Editing a minibinder against a MoaD/ThiS family protein

A phenylalanine sits in a loop of the target, just past the end of a strand, offering its ring to a binder helix. The target is a MoaD/ThiS family protein from Clostridia, possibly one domain of it, and the binder has 93 residues. All structures and outcomes here are computed, and none has been tested in the laboratory.

Target sequence: MQRVWVKVLFWEVEEELRGGTWLTVPAGATLADLFHVMVGRYPRFAAAVEGNPRLVLAMVDGVVRPDLRYKLAPDVRVVFYPALAGG

Starting binder: SKEEVAEKLQKLAEEAVKKGLSDLEIYEKAKAYIKSLSEEEKEELQEYGEEHGDLSFDMALELVSAKPSAQAIQAVAYALRVIYRNAVARRQQ

Backbone model:
Amino acid sequence: MQRVWVKVLFWEVEEELRGGTWLTVPAGATLADLFHVMVGRYPRFAAAVEGNPRLVLAMVDGVVRPDLRYKLAPDVRVVFYPALAGG
Amino acid sequence: SKEEVAEKLQKLAEEAVKKGLSDLEIYEKAKAYIKSLSEEEKEELQEYGEEHGDLSFDMALELVSAKPSAQAIQAVAYALRVIYRNAVARRQQ
């Protein structure tokens, strides 16, 4: 198990997700794994993103990682925000 | 003041949208403004957004600090357009 810090931008989600919180995930977890843990734990987040990983993008330690298969190191900071259709 | 800091960003967003600026142009103007702010002023901007139910302020603050990328540029520009849209909606109430 490892911990990651997670924050969600834009959507009206659970207050701890708006401010940022530490979550525990399996060692070797990807961004997709983290997303699904959050969908299972946070009903407002799940509703906002419709349980659909295609609706989110993520930054890991300030770097956007477009591929949710990106593997998370311990203690990273992850920020989820809306995936935007190309202009 | 908090209101003054936020108003400048709202006016920047309004001008950018009215002039039809590109995502990159909006991003560069927003980044330049936000980088000119003290840490206290950045906190005031975040607080203003929270108080007014506009979570786009925090999105702009977070994404201008990210490593530049097409995705970050697009996200900041989107946040600014929402900031403008919400400011207009507030003035009409």

That ring is the target's Phe10, part of a largely nonpolar surface that includes Leu9, Met59, Tyr81, Pro82 and Leu84, with the charged Lys7 nearby. The binder meets this surface with its fourth and fifth helices and the loop between them. Each candidate carries one or more binder edits and is compared with the baseline, the best design so far. Both chains have a Met59, so its owner is always stated.

The first candidate, p.Leu55Phe/p.Asp58Asn/p.Gln71Arg, gives a large predicted loss. In the baseline, the binder's Leu55 rests against the target's Phe10, Trp11 and Glu12, Asp58 forms a salt bridge with the target's Lys7, and Gln71 lies on the target's Leu57 and Val64. The edits remove a negative charge and put a positive one beside nonpolar residues. No reliable binding pose emerges, and the blame cannot be divided among them.

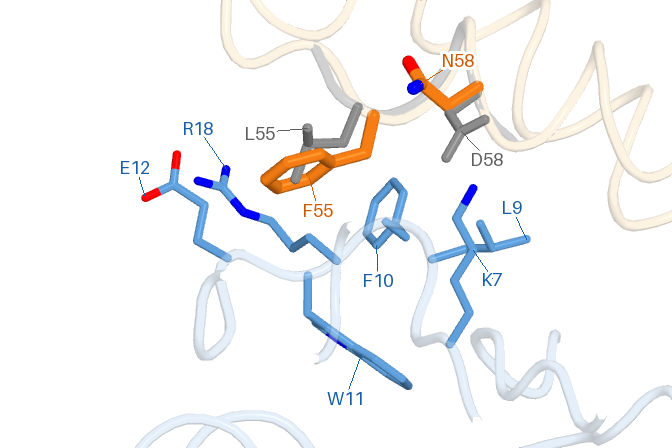
The p.Leu55Phe/p.Asp58Asn edits, overlaid on the earlier pose near the target's Lys7, Phe10 and Trp11, with old side chains gray, new ones orange and target residues blue. Dashes in these pictures mark polar contacts in a single prediction; some don't hold up in repeat predictions, and the text doesn't count them.

With p.Met59Tyr, the result is a large predicted loss. The binder's Met59, on the fourth helix, fits against the target's Leu9, Phe10 and Pro82, whereas the tyrosine version cannot be placed with confidence. A broad, rigid ring probably fails to follow a surface that flexible methionine can adapt to.

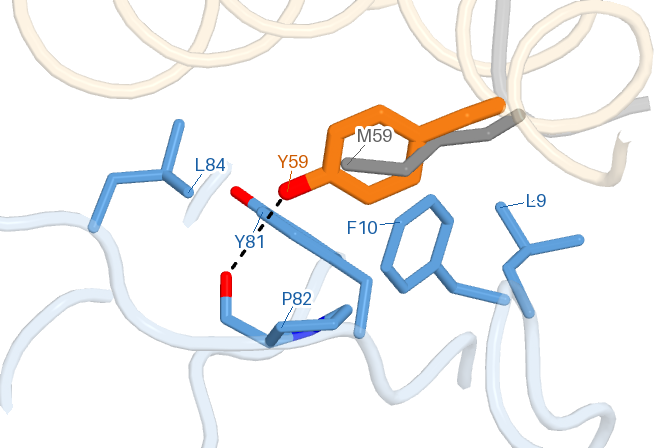
The p.Met59Tyr edit beside the target's Leu9, Phe10, Tyr81 and Pro82.

Next, p.Leu55Gln brings a large predicted loss. Leucine covers part of the target's Phe10 and Trp11, but with glutamine the docking becomes uncertain. A polar amide is likely a poor substitute for a hydrocarbon surface against these rings.

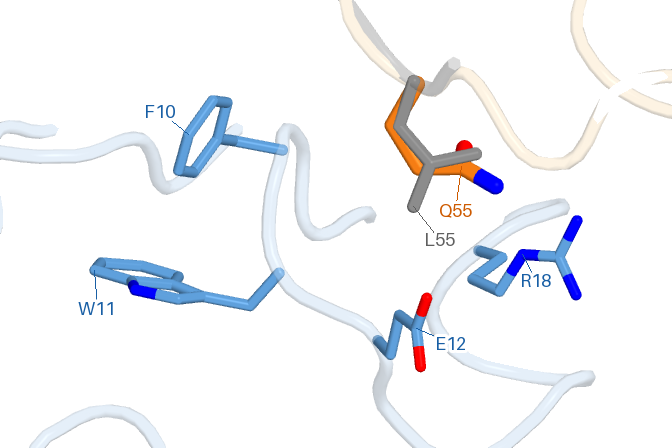
The p.Leu55Gln edit with the target's Phe10, Trp11, Glu12 and Arg18.

The edit p.Met59Ile leads to a large predicted loss, with no dependable pose. Isoleucine is hydrophobic too, but it is shorter than methionine and branches next to the backbone. Together with the tyrosine result, this suggests that shape matters against the target's Leu9, Phe10 and Pro82.

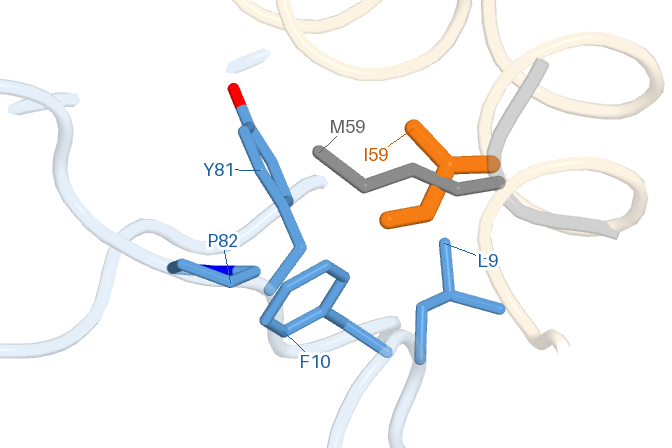
The p.Met59Ile edit, overlaid on the earlier pose by the target's Leu9, Phe10 and Pro82.

For p.Leu55Lys/p.Glu62Thr/p.Tyr78Ile, the outcome is a large predicted loss. The binder's Glu62 normally pairs with the target's Lys7 and leans on Leu9, while Tyr78, on the fifth helix, meets the target's Phe10 and Leu84. This candidate gives up that acid and that ring and puts a charge at position 55. Any of these changes could explain why it finds no convincing fit.

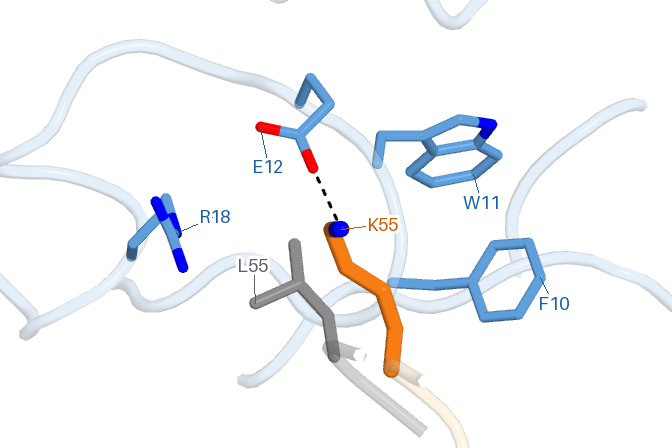
The p.Leu55Lys edit near the target's Phe10, Trp11, Glu12 and Arg18.

The candidate p.Ser56Ala yields a predicted gain. Serine and alanine both only graze the target's Phe10. The visible change is at the binder's Asp58, which leaves the target's Lys7 to touch Leu9 and hydrogen bond to the Phe10 backbone. Alanine favors helices more than serine does and may steady the fourth helix, though the contacts do not establish this. The edit joins the baseline.

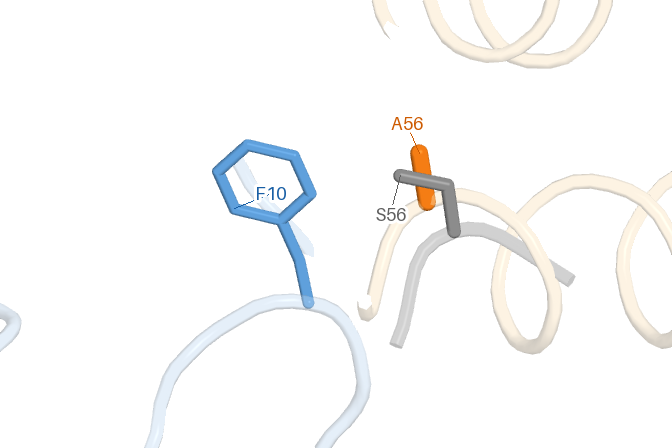
The p.Ser56Ala edit next to the target's Phe10.

On this new baseline, p.Ala75Leu produces a large predicted loss. The binder's Ala75 sets its methyl group against the target's Tyr81, and with leucine there the complex has no trustworthy arrangement. The fifth helix probably runs too close to the ring to admit a bigger side chain.

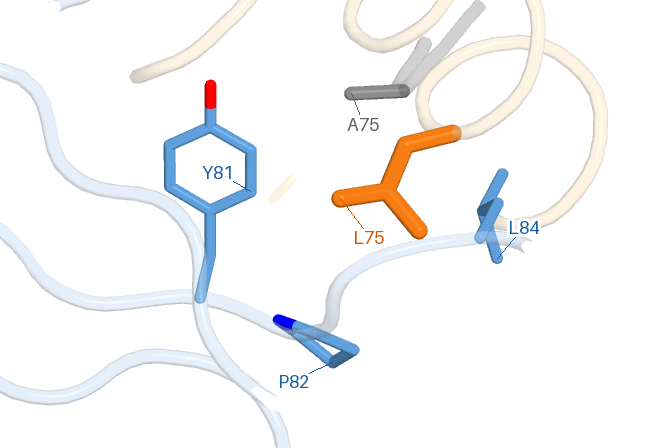
The p.Ala75Leu edit with the target's Tyr81, Pro82 and Leu84.

One helical turn earlier, p.Ala72Leu comes out as a large predicted loss. Alanine scarcely reaches the target's Val64. Leucine packs against it, but the binder's Gln71 loses its own contact there. The binder's Asp58 returns from the target's Leu9 and Phe10 to Lys7, and the binder's Met59 and Leu63 pick up Leu9. The added bulk may be shifting the interface into a less favorable fit.

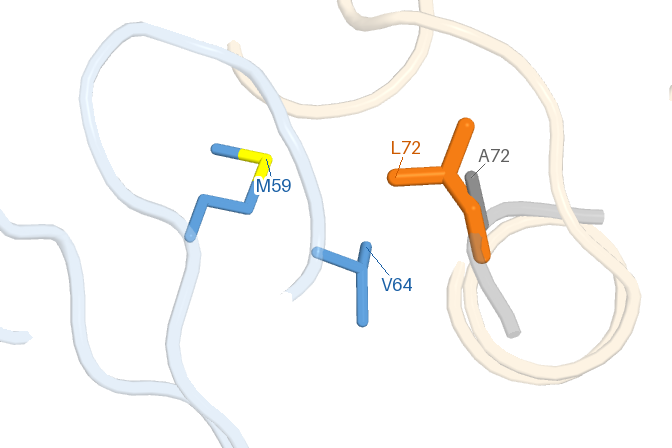
The p.Ala72Leu edit beside the target's Met59 and Val64.

Trying p.Ala72Val gives a predicted loss, milder than with leucine. Valine, like alanine, just brushes the target's Val64. Elsewhere, the binder's Leu63, Ala66 and Gln71 gain contact with the target's Leu9, Met59 and Leu57 respectively, while Asp58 loses its hold on Leu9 and the Phe10 backbone. Even a modest increase in size seems to disturb the fit.

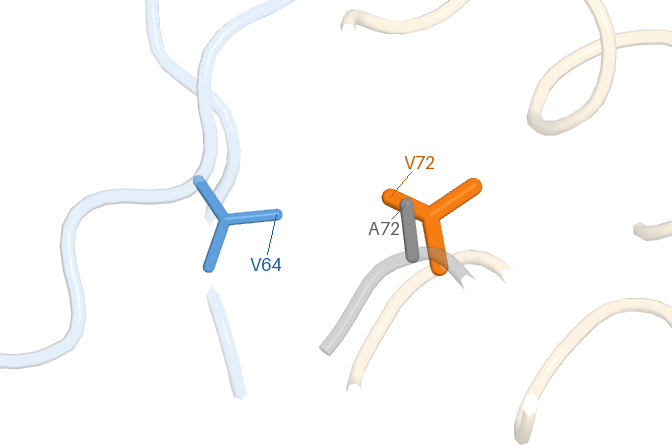
The p.Ala72Val edit and the target's Val64.

The combination p.Lys35Ser/p.Leu55Tyr/p.Tyr78Phe delivers a predicted gain. Position 35, on the second helix, has no lasting target contact before or after. In this baseline Leu55 also reaches the target's Arg18, and tyrosine keeps Phe10, Glu12 and Arg18 while giving up Trp11. Phe78 retains the old tyrosine's contacts with the target's Phe10 and Leu84, and the binder's Asp58 swings back from Leu9 and Phe10 to Lys7. Tyrosine plausibly suits a spot with both aromatic and charged neighbors, but no single edit can take the credit. All three are carried forward.

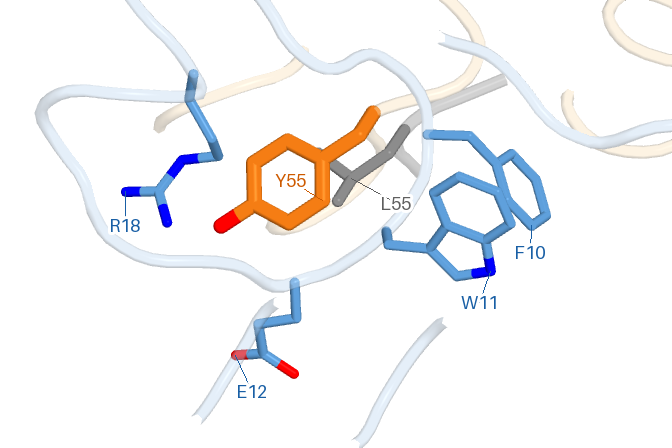
The p.Leu55Tyr edit among the target's Phe10, Trp11, Glu12 and Arg18.

From there, p.Tyr55Glu/p.Lys67His/p.Phe78Val results in a large predicted loss and an unresolved pose. It removes two binder rings that lie against the target's Phe10 and places an acid near the target's Glu12. The binder's Lys67, in the connecting loop, had touched the target's Val63 and made a backbone-to-backbone hydrogen bond with Gly62. Histidine could in principle keep that bond, so the lost rings are likelier suspects, although the edits are not separated.

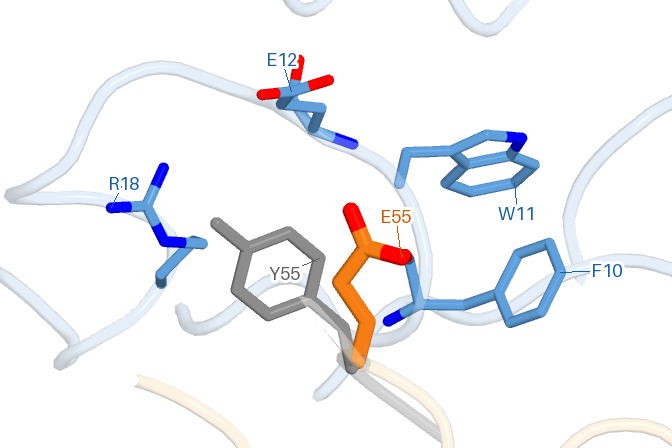
The p.Tyr55Glu edit, overlaid on the earlier pose near the target's Phe10, Glu12 and Arg18.

A predicted loss follows p.Ala72Ile. Isoleucine reaches the target's Met59 and Val64, where alanine hardly touched the valine. The binder's Leu63 and Ala66 also gain the target's Leu9 and Met59, but Lys67 slips off the target's Val63. As with leucine and valine, new contacts bring no benefit, perhaps because a small residue lets the helix and loop settle better.

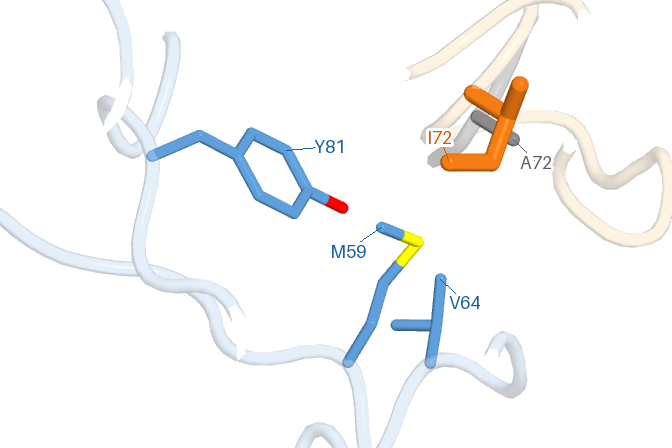
The p.Ala72Ile edit with the target's Met59, Val64 and Tyr81.

The edit p.Glu62Asp causes a large predicted loss. Aspartate keeps both the salt bridge to the target's Lys7 and the contact with Leu9, but the binder's Asp58 loses its bridge to that lysine. The shorter acid may draw Lys7 out of a position where it can be shared. Because the baseline set by p.Ser56Ala also lacked the Asp58 bridge, this is at best a partial explanation.

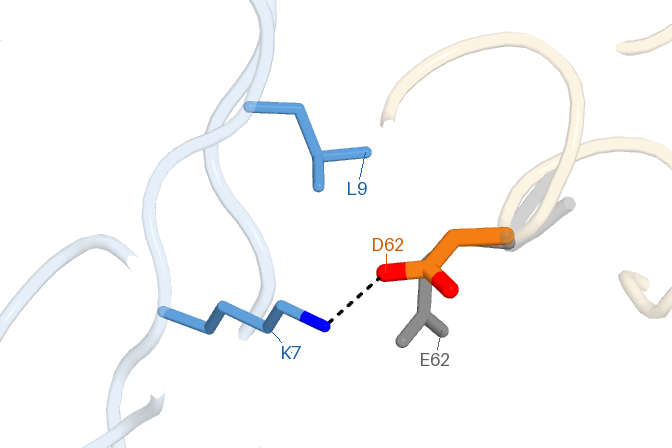
The p.Glu62Asp edit beside the target's Lys7 and Leu9.

With p.Asp58Thr comes a large predicted loss. The salt bridge to the target's Lys7 disappears, and threonine makes only glancing contact with Leu9. Aspartate has been modelled with either Lys7 or the Phe10 backbone as its partner, and this neutral, branched side chain appears to replace neither interaction.

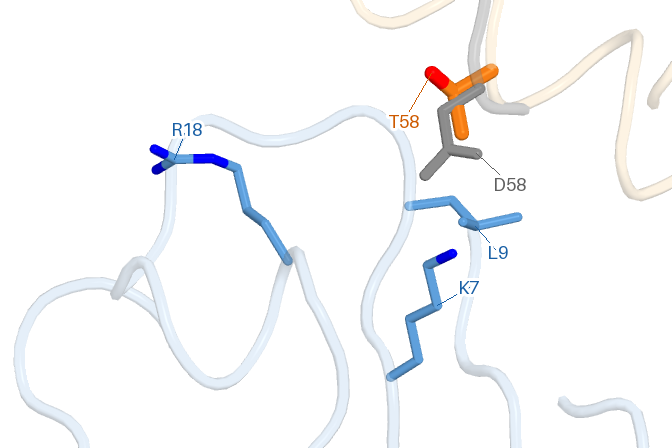
The p.Asp58Thr edit near the target's Lys7, Leu9 and Arg18.

The candidate p.Gln71His shows a predicted gain. In the baseline, glutamine on the fifth helix rests only on the target's Val64. Histidine keeps that contact and extends to Leu57 and Pro66. Its flat ring probably covers this nonpolar patch better while remaining polar enough for the edge of an interface. The baseline now includes His71.

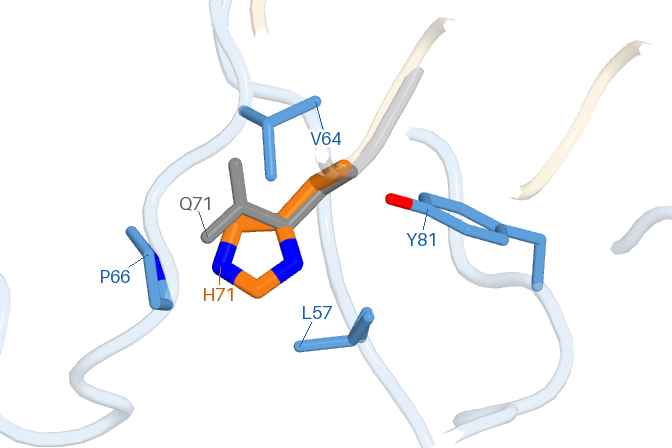
The p.Gln71His edit with the target's Leu57, Val64, Pro66 and Tyr81.

Combining p.Asp58Gln/p.Met59Gln/p.Leu63Ser gives a large predicted loss. In the baseline, the binder's Met59 lies against the target's Leu9, Phe10, Tyr81 and Pro82, and Leu63 covers the target's Met59 and Tyr81. Making both polar while removing the Asp58 charge leaves no credible pose. The hydrophobic center is probably weakened, though each edit's share is unknown.

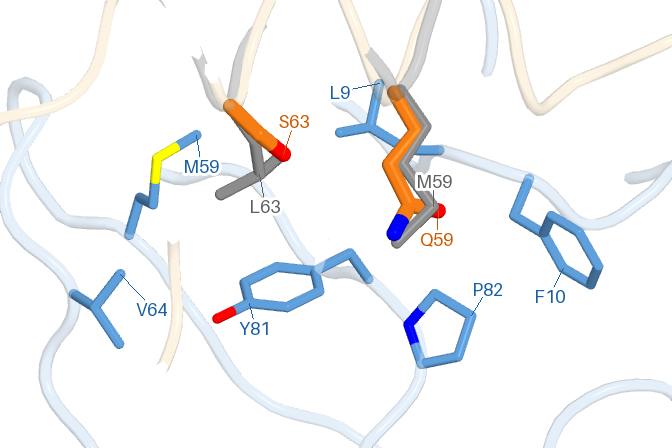
The p.Met59Gln/p.Leu63Ser edits, overlaid on the earlier pose by the target's Leu9, Phe10, Met59 and Tyr81.

The set p.Asp58Phe/p.Ala66Tyr/p.Ser69Asn registers a large predicted loss, and its placement on the target is uncertain. Phenylalanine cannot form a salt bridge with the target's Lys7. In the binder's loop, Ala66 lightly touches the target's Met59 and Gly62, and Ser69 skims Val64, so larger residues might crowd these spots. The causes cannot be untangled.

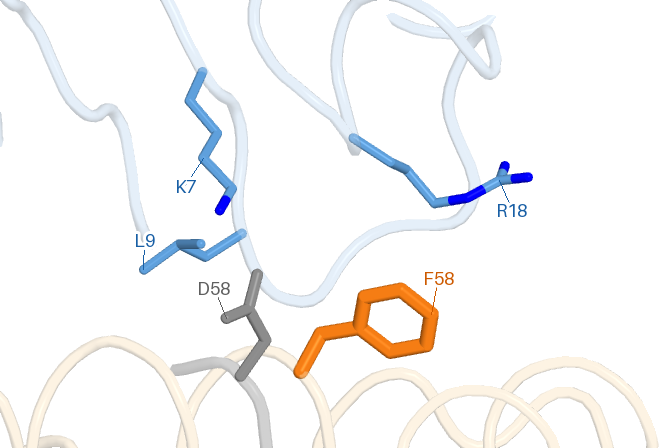
The p.Asp58Phe edit near the target's Lys7, Leu9 and Arg18.

The best design overall carries p.Lys35Ser/p.Leu55Tyr/p.Ser56Ala/p.Gln71His/p.Tyr78Phe. It represents a large predicted gain over the start, and its interface is modelled with confidence.

Final binder: SKEEVAEKLQKLAEEAVKKGLSDLEIYEKAKAYISSLSEEEKEELQEYGEEHGDYAFDMALELVSAKPSAHAIQAVAFALRVIYRNAVARRQQ

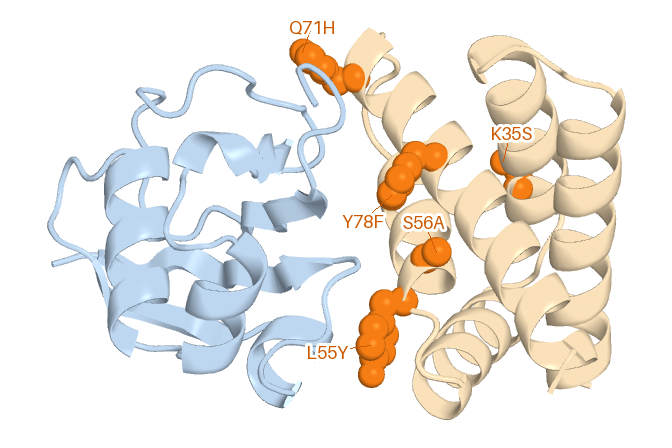
The whole final complex, with the target pale blue, the binder pale orange and side chains that differ from the start as orange spheres.

The predictions favor a binder that surrounds the target's Phe10 with nonpolar surface, supplied here by the binder's Tyr55, Met59, Phe78 and Val82. Binder position 59 prefers flexible methionine to tyrosine or isoleucine, and neighboring Leu63 extends the cover over the target's Met59 and Tyr81. Position 55 accepts leucine or tyrosine, and position 78 an aromatic ring, although Tyr55 and Phe78 are only tested as part of a group.

Around that center, the predictions favor the binder's Asp58 and Glu62 facing the target's Lys7, histidine at 71 against the target's Leu57, Val64 and Pro66, and alanine at 56, 72 and 75. The final model also has the binder's Glu50 paired with the target's Arg18, Gln74 on Leu84, and the Lys67 backbone bonded to Gly62, none of which is tested on its own. The changes to avoid are glutamine at 55, loss of the acid at 58, a shorter acid at 62, and extra bulk at 72 or 75, even when it adds contacts.